# Shaping an antibody Fv against an AsnC/Lrp domain

The target is a bacterial protein containing the ligand-binding domain of an AsnC/Lrp transcription regulator, and the sequence used here may be just one domain of it.

Target sequence: MAVTAWVLVQTEIGHARAVADAIAAADYDRVRVLCADTVTGPHDIIARFEGDDLDAISSAVENVVSNVGGVQNTVTCLSMWVG

Starting antibody Fv: VH: EVQLLESGGGLEQPGGSLRLSCVVSGFTFSAYRMNWVRQAPGKGLEWVAIIRGDEGEKYHADSVKGRFTISRDDSKNTLFLQMNNLRAEDTAVYYCTTRMPGEPPELVTFWGQGTLVTVSS VL: DIVMTQSPLSLPVSPGEPASISCRSTQSLLINSRKRLDWYLQKPGQSPQLLIYLASYRASGVPDRFSGSGSGTYFTLKISRVEAEDFGVYYCVQTLQSPRTFGQGTKLEIK

Modelled complex:
């Protein structure tokens, strides 16, 4: 069963749109990006990922999202009603 | 430094088989979707196959479906293309490639140098 | 199957002149406010390299004389002033569906 997660991203000032677009367009292995939107509030980007399992989500965040320049931090929120 | 190195190309007869390899280094291979793209001599590019995960989603172009199988071994940082029942139309340079973060915040692609497959009677 | 059609297939241009290449798809490449269309450049004797992603964003290291635009099924790559290093074959590719599909290529060549 696929799992879904919301990844909240803080970026360097002025980089939110470029970072969101890079997150949306990278070649992820075991996940796909359902959306990556710039937002107001304490985080600059909310992205939704669908992955094969929890390890897939974690790997995408640690090895791909976090390597996009301008990313300052991430918080990963798993859906409570999905495995 | 990111490196992708294809190998396993060569001359083969129609109906024969070849197995291409792409050994990678300089990035976390297991985090990235991997692709095979080919280019027949004097022709354009064709996306041949894509793989997510070792036994996950595999997509093959209709021109090769049922004959070619993409696979990967994350423990060896190696991507494979098993090519069976080769045809003259499969003659091409075969590249492995992926897209990843480059100079911030933009993306970049990395491609191997290519390996030539020639299928002739 | 999403078919990508490029025009022109050959574009002779002198260095310093502008160039424009178009790409059409058989269905919309727009999803979630993003246009799933990339541009690649293959210089003679080299592997292809990403030039533009998501229709308009320059890849790492790509000079700002390159720009992409478009919406729906029609996309354009423009070079404001062609430099000697820009000659080669340009490909559009849709990244909406797997496997990705390329246009036929546009050869940018010295007039």
């Amino acid at each position: 069963m696929a799992v879904t997660a919301w990844v909240l991203v803080q970026t360097e000032i002025g980089h939110a749109r470029a970072v969101a677009d890079a997150i949306a367009a990278a070649d992820y292995d075991r996940v796909r990006v359902l959306c990556a939107d710039t937002v107001t509030g304490p985080h600059d980007i909310i992205a939704r990922f669908e992955g094969d399992d929890l390890d897939a989500i974690s790997s995408a965040v640690e090895n791909v999202v976090s390597n996009v320049g301008g990313v300052q931090n991430t918080v990963t929120c798993l859906s409570m009603w999905v495995g | 430094e990111v490196q992708l190195l294809e190998s396993g190309g060569g001359l083969e007869q129609p109906g024969g088989s070849l197995r291409l390899s792409c050994v990678v280094s300089g990035f976390t291979f297991s985090a990235y979707r991997m692709n095979w793209v080919r280019q027949a001599p004097g022709k354009g590019l064709e996306w041949v196959a894509i793989i997510r995960g070792d036994e996950g989603e595999k997509y093959h172009a209709d021109s090769v479906k049922g004959r070619f199988t993409i696979s990967r071994d994350d423990s060896k940082n190696t991507l494979f293309l098993q090519m069976n029942n080769l045809r003259a139309e499969d003659t091409a340079v075969y590249y492995c490639t992926t897209r990843m973060p480059g100079e911030p915040p933009e993306l970049v692609t990395f491609w191997g140098q290519g390996t030539l497959v020639t299928v002739s009677s | 199957d999403i078919v990508m059609t490029q025009s022109p297939l050959s574009l002779p241009v002198s260095p310093g002149e502008p160039a424009s290449i178009s790409c059409r798809s058989t269905q919309s490449l727009l999803i979630n406010s993003r246009k799933r269309l990339d541009w690649y450049l293959q210089k003679p004797g080299q592997s292809p390299q990403l030039l533009i992603y998501l229709a308009s964003y320059r890849a790492s290291g790509v000079p700002d004389r390159f720009s992409g635009s478009g919406s729906g099924t029609y996309f354009t790559l423009k070079i404001s002033r062609v430099e000697a290093e820009d000659f080669g074959v340009y490909y559009c590719v849709q990244t909406l569906q797997s496997p990705r599909t390329f246009g036929q290529g546009t050869k940018l060549e010295i007039k």

The site comprises a target helix carrying D21 and several alanines, the following loop with its acidic D27 and D29, nearby strand residues, and a second helix carrying N63 and V64. Antibody residues are labelled heavy or light, and numbering runs sequentially along each chain. Everything said here about binding, structures and outcomes alike, comes from computational prediction rather than measurement. Each variant is built on the best design so far, called the baseline, and compared with it.

## The alanine-rich helix

The first variant combines light R34→Y with light T95→S. The CDR-L1 arginine forms a salt bridge with target D21, lies against A24 and A36, and hydrogen-bonds to the A36 backbone, while the threonine has no steady contact. Predicted affinity decreases sharply, and the complex cannot be modelled reliably. Losing the charge pair is a plausible cause, although the swaps are not separated.

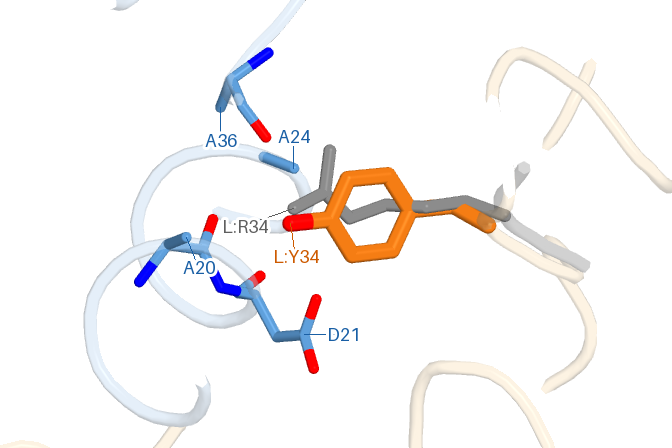
Light R34→Y is overlaid on the baseline pose near target D21, A24 and A36, with the old side chain gray, the new one orange and target residues blue. Only one of the repeated predictions is pictured each time, with dashes for its possible hydrogen bonds; the text goes by what most predictions agree on, which may be fewer bonds.

Heavy L107→A and light L54→D replace two leucines, the first resting on target A22, A25 and A26, the second on D21 and A25. The result is a large decrease in predicted affinity, with no dependable pose. Both swaps probably uncover the alanines, and the new aspartate may also repel target D21.

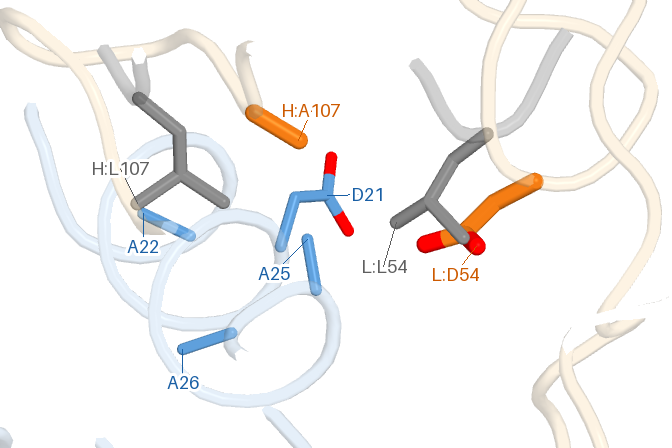
Heavy L107→A and light L54→D are shown with target D21, A22, A25 and A26.

## The second helix and the acidic loop

Next come heavy A31→H and heavy P101→N. The alanine pairs its backbone with that of target D29 and touches N63, and the CDR-H3 proline sits against target V64, N67 and V68. Predicted affinity decreases steeply, leaving the binding geometry uncertain. A polar, more flexible asparagine may suit the valines poorly, though the histidine could also contribute.

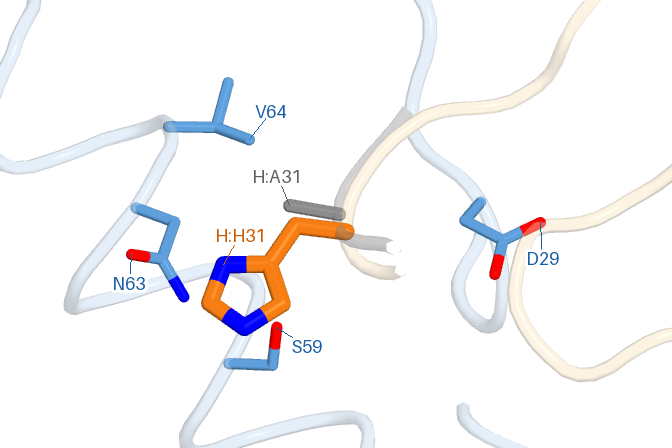
Heavy A31→H is overlaid on the baseline pose beside target D29, S59, N63 and V64.

Heavy S30→W and heavy G53→S both lie near target D29, which the original serine grazes and the glycine binds through a backbone hydrogen bond. Together they decrease predicted affinity. The tryptophan reaches target S59 and the new serine adds a hydrogen bond to D29, but contacts with target A22 and A25 are lost elsewhere. The local gains may come at the cost of the overall fit.

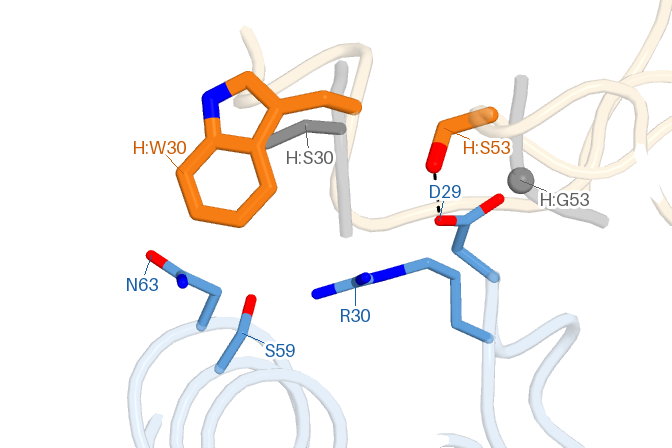
Heavy S30→W and heavy G53→S appear with target D29, R30, S59 and N63.

Another variant pairs heavy Y32→F with light L54→F. The tyrosine hydrogen-bonds to the backbone of target N63 and leans on V64, while the leucine covers target D21 and A25. Predicted affinity decreases. Heavy F32 keeps the valine contact but has no hydroxyl for the hydrogen bond. Light F54 additionally reaches target A24, while heavy L107 loses target A22 and A26, so either swap could be responsible.

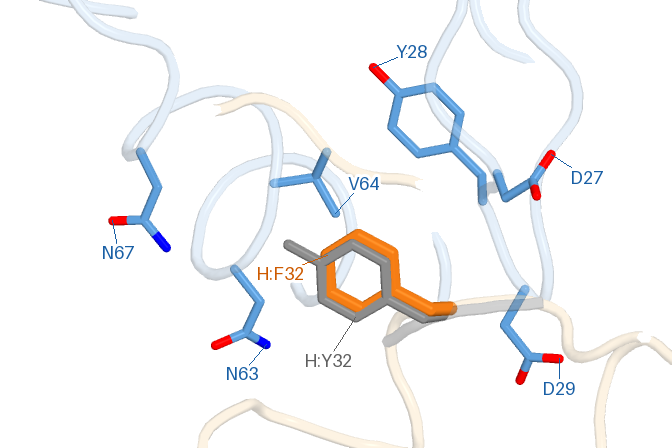
Heavy Y32→F is shown among target D27, Y28, D29, N63, V64 and N67.

## Around target A25 and D21

Heavy L107→N, made alone, changes the leucine over target A22, A25 and A26. Predicted affinity decreases greatly, and no reliable pose emerges. Because asparagine is similar in size but polar, this isolated swap suggests that the alanine patch needs a hydrophobic partner.

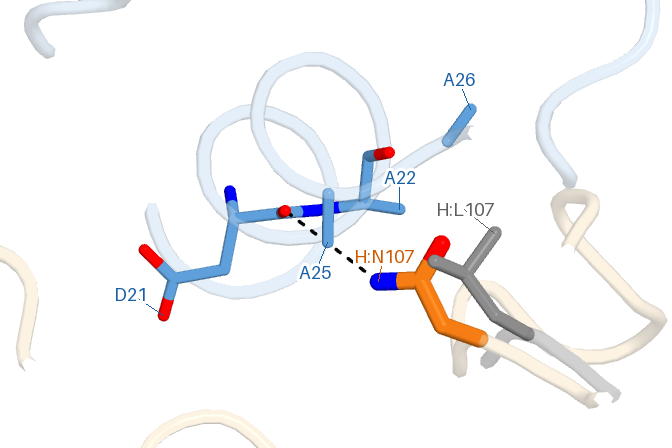
Heavy L107→N is drawn beside target D21, A22, A25 and A26.

Heavy P104→M alters a proline that only brushes target G69, and light Y53→G removes a framework ring resting on target A25. The pair decreases predicted affinity, and the new contacts cannot be assigned with confidence. Lost cover for the alanine is one possible explanation.

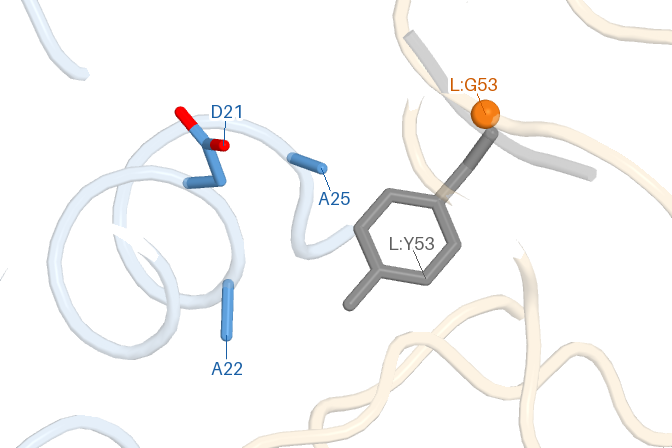
Light Y53→G is shown with target D21, A22 and A25.

Light R34→K and light R100→H replace the arginines that form salt bridges with target D21 and D27, respectively. A large decrease in predicted affinity follows, without a trustworthy pose. Lysine keeps the charge but lacks arginine's broad hydrogen-bonding group, and histidine is shorter and mostly neutral, so both interactions may suffer.

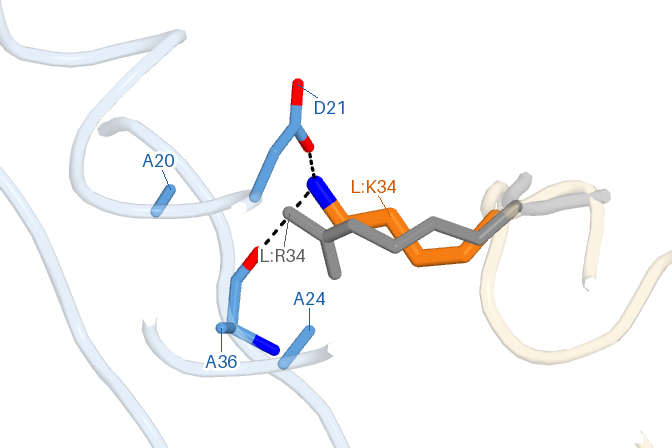
Light R34→K appears near target A20, D21, A24 and A36.

Heavy R33→A is combined with light Y57→W. The arginine touches target D27, pairs with its backbone and hydrogen-bonds to the Y28 backbone. The CDR-L2 tyrosine contacts and hydrogen-bonds to target R17 and D21. Predicted affinity increases, and this variant becomes the baseline.

Heavy A33 gives up the bond to target Y28 but keeps both interactions with D27, which suggests that the long side chain is dispensable. Light W57 loses the hydrogen bond to target R17, retains the other contacts and extends onto A18. Broader packing against the helix may explain the gain, but neither swap is tested alone.

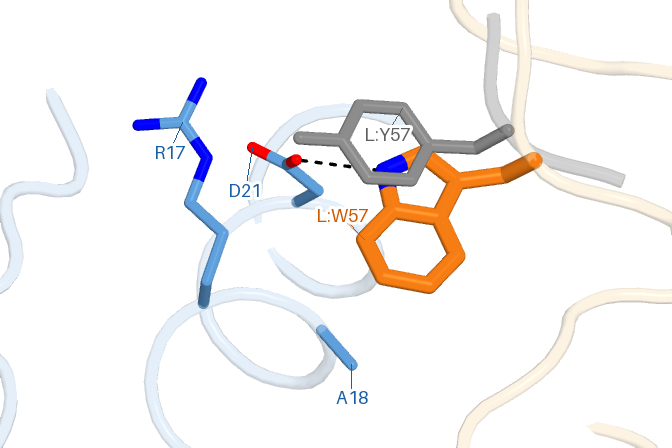
Light Y57→W is shown against target R17, A18 and D21.

## The heavy-chain loops around target D29

In CDR-H2, heavy D54→E changes an acid close to target D52, and heavy E57→G changes one that forms a salt bridge with target R32. Predicted affinity decreases. Neither new residue holds a steady contact, so losing the salt bridge probably outweighs any relief from like-charge repulsion.

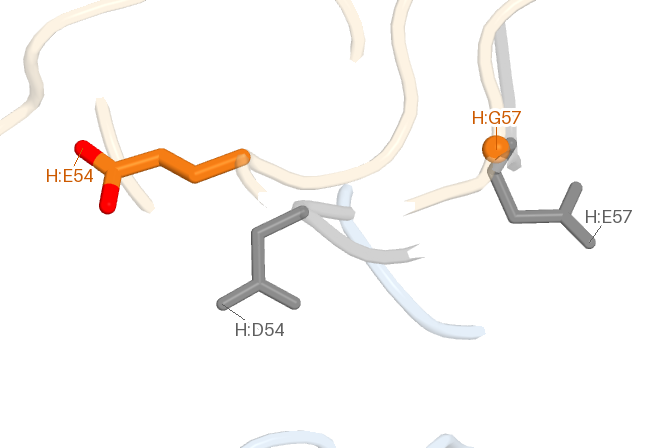
Heavy D54→E and heavy E57→G are shown with the baseline antibody overlaid on the new pose.

Heavy Y32→S shortens the residue that spans target V64 and the N63 backbone. On its own, this swap decreases predicted affinity. Serine makes neither contact and merely skims target D27, Y28 and D29. Tyrosine's ring seems to matter both for packing and for holding the hydroxyl within reach of its partner.

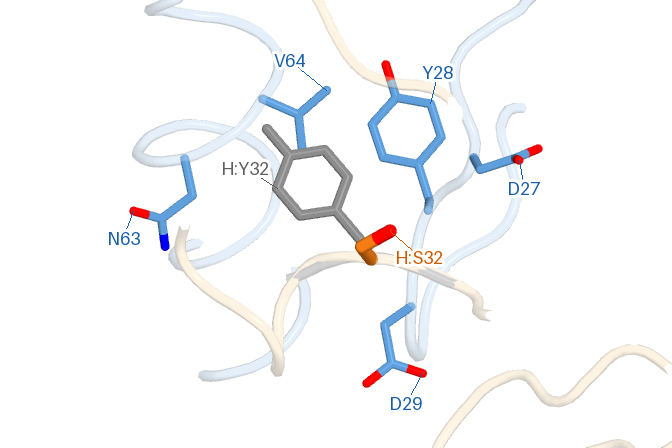
Heavy Y32→S is drawn with target D27, Y28, D29, N63 and V64.

Heavy A31→V enlarges the alanine that touches target N63 and pairs with the D29 backbone. Predicted affinity is essentially unchanged, and the baseline keeps alanine. Valine preserves those interactions and adds target S59 and V64, but hydrogen bonds from heavy T28 and Y32 to target N63 are among those lost. The gains and losses appear to cancel.

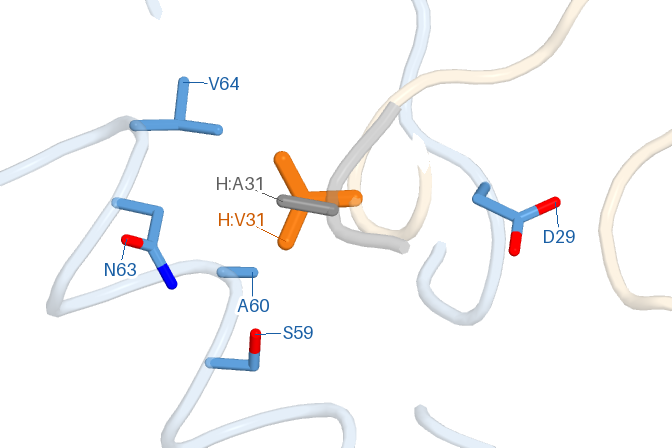
Heavy A31→V appears beside target D29, S59, N63 and V64.

Heavy G53→W and light R100→M replace the glycine whose backbone binds target D29 and the arginine paired with target D27. Predicted affinity decreases sharply, and the antibody has no well-defined placement. Tryptophan may crowd the loop, while uncharged methionine cannot form the salt bridge.

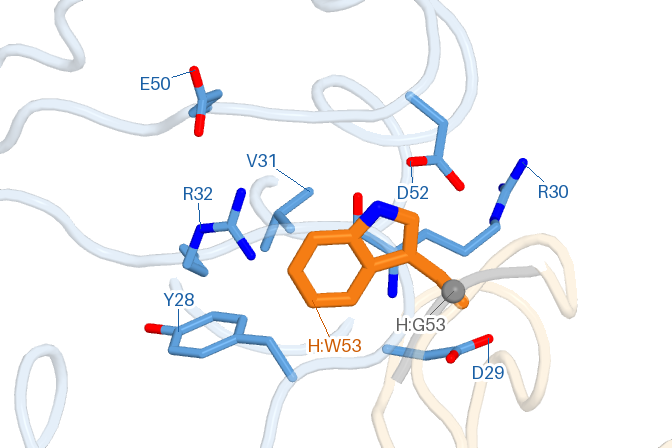
Heavy G53→W is overlaid on the baseline pose near target Y28 through R32, E50 and D52.

## CDR-H3 and its surroundings

Heavy P104→G changes the proline that, in this baseline, rests against target G69. Predicted affinity increases, and the swap is carried forward. Glycine forms a backbone-to-backbone hydrogen bond with target G69, although heavy R99 loses a salt bridge to target D27. Unlike proline, glycine has an amide hydrogen and considerable backbone freedom, either of which could enable the new bond.

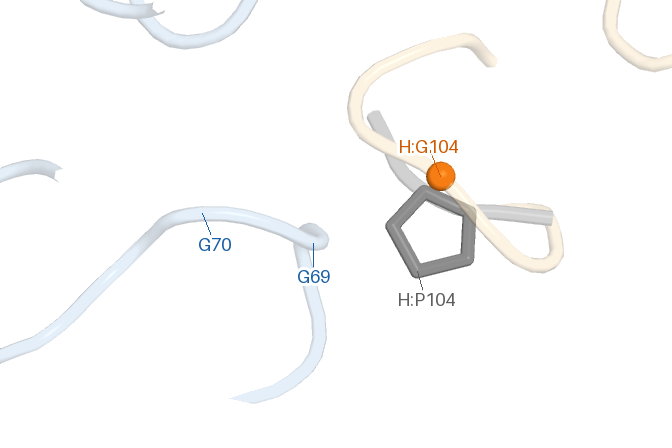
Heavy P104→G is shown next to target G69 and G70.

Heavy I51→L alters a CDR-H2 residue at the edge of contact with target D29, and heavy E106→N alters a CDR-H3 residue with no steady partner. With both, predicted affinity increases, and they join the baseline. The leucine still only grazes target D29, the asparagine brushes A22, and heavy R99 loses its backbone pairing with target D27. These contacts do not explain the gain.

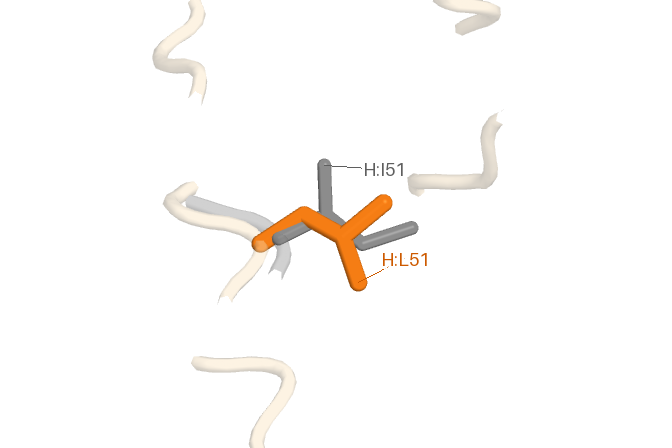
Heavy I51→L is shown with no target residue near enough to draw.

Heavy G104→H and heavy L107→F enlarge the glycine bonded to target G69 and the leucine over target A22, A25 and A26. The decrease in predicted affinity is large. Phenylalanine covers the same alanines, but histidine loses the backbone bond, and heavy P101 leaves target V64. Added bulk at either position may shift the loop.

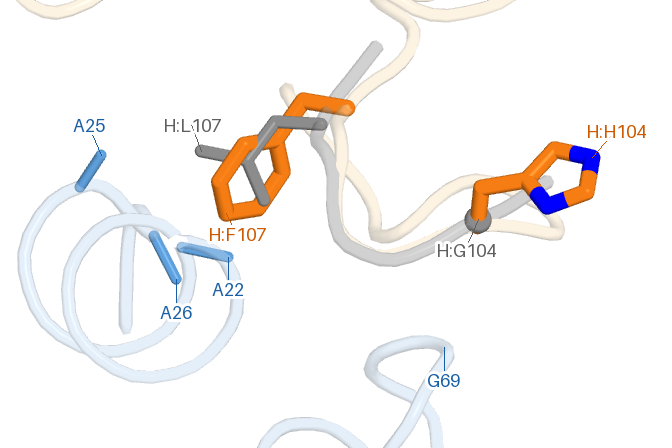
Heavy G104→H and heavy L107→F appear with target A22, A25, A26 and G69.

## The light-chain face and CDR-H1

Light R34→I and light Y53→T replace the arginine spanning target D21, A24 and A36 and the tyrosine on target A25. Predicted affinity decreases greatly. Isoleucine contacts target A24, V33 and C35 but supplies neither the salt bridge nor the hydrogen bond, and threonine scarcely reaches A25. The new nonpolar contacts apparently cannot offset the combined losses.

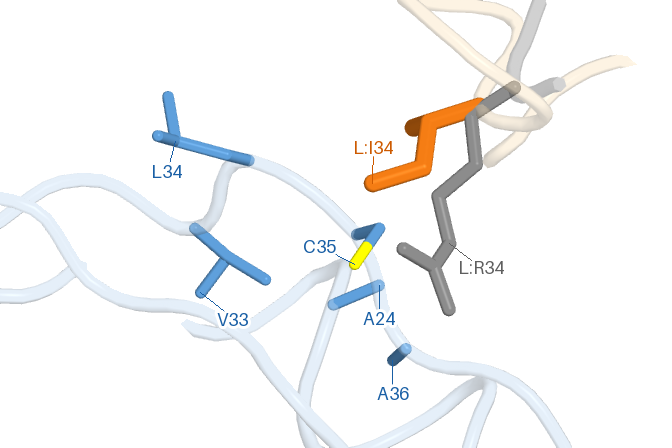
Light R34→I is shown near target A24 and V33 through A36, with the baseline antibody overlaid on the new pose.

Heavy A31→L changes the alanine beside target D29 and N63, while light L54→G removes the side chain covering target D21 and A25. Predicted affinity decreases. Heavy L31 behaves much as valine does, gaining target S59 and V64 while its neighbours lose hydrogen bonds to N63. Light G54 has no steady contact. Since valine is neutral in effect, the missing light-chain leucine is the likelier cause, though this is not isolated.

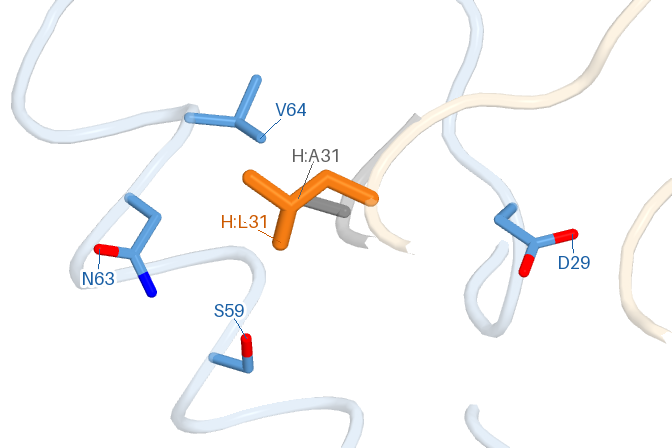
Heavy A31→L is drawn with target D29, S59, N63 and V64.

## The interface as a whole

The best design carries heavy R33→A, I51→L, P104→G and E106→N, together with light Y57→W. Its predicted affinity is far higher than that of the starting antibody, and its interface is modelled with confidence.

Final design: VH: EVQLLESGGGLEQPGGSLRLSCVVSGFTFSAYAMNWVRQAPGKGLEWVAILRGDEGEKYHADSVKGRFTISRDDSKNTLFLQMNNLRAEDTAVYYCTTRMPGEGPNLVTFWGQGTLVTVSS VL: DIVMTQSPLSLPVSPGEPASISCRSTQSLLINSRKRLDWYLQKPGQSPQLLIYLASWRASGVPDRFSGSGSGTYFTLKISRVEAEDFGVYYCVQTLQSPRTFGQGTKLEIK

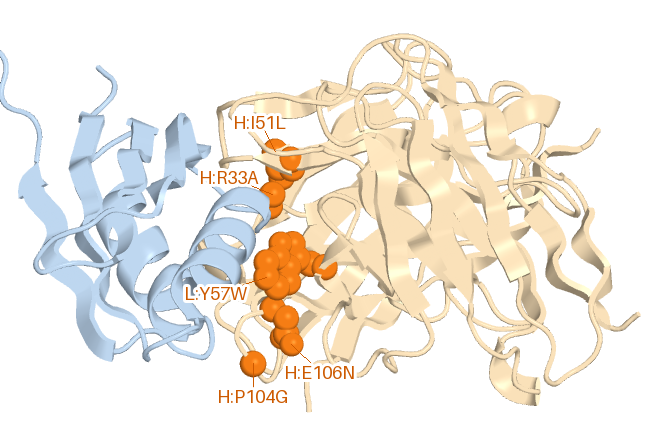
The final complex shows the target in pale blue, the antibody in pale orange and the changed side chains as orange spheres.

On the target's alanine-rich helix, the predictions favor hydrophobic cover: leucines at heavy 107 and light 54, tyrosine at light 53, and tryptophan at light 57, which is tested only alongside alanine at heavy 33. They also favor keeping arginines at light 34 and light 100, opposite target D21 and D27. On the second helix, heavy Y32 supplies both a ring and a hydroxyl, and heavy P101 supplies a compact nonpolar surface.

At the target's loops, the predictions favor small residues that bond through their backbones: heavy A33 at target D27, heavy A31 and G53 at target D29, and heavy G104 at target G69. Valine is tolerated at heavy 31 but brings no gain.

The clearest things to avoid are a polar residue such as asparagine at heavy 107 and a short one such as serine at heavy 32. With less certainty, because the swaps come in pairs, the predictions also disfavor removing the light-chain salt bridges or the one from heavy E57 to target R32, uncovering target A25, and enlarging the glycines at heavy 53 and 104.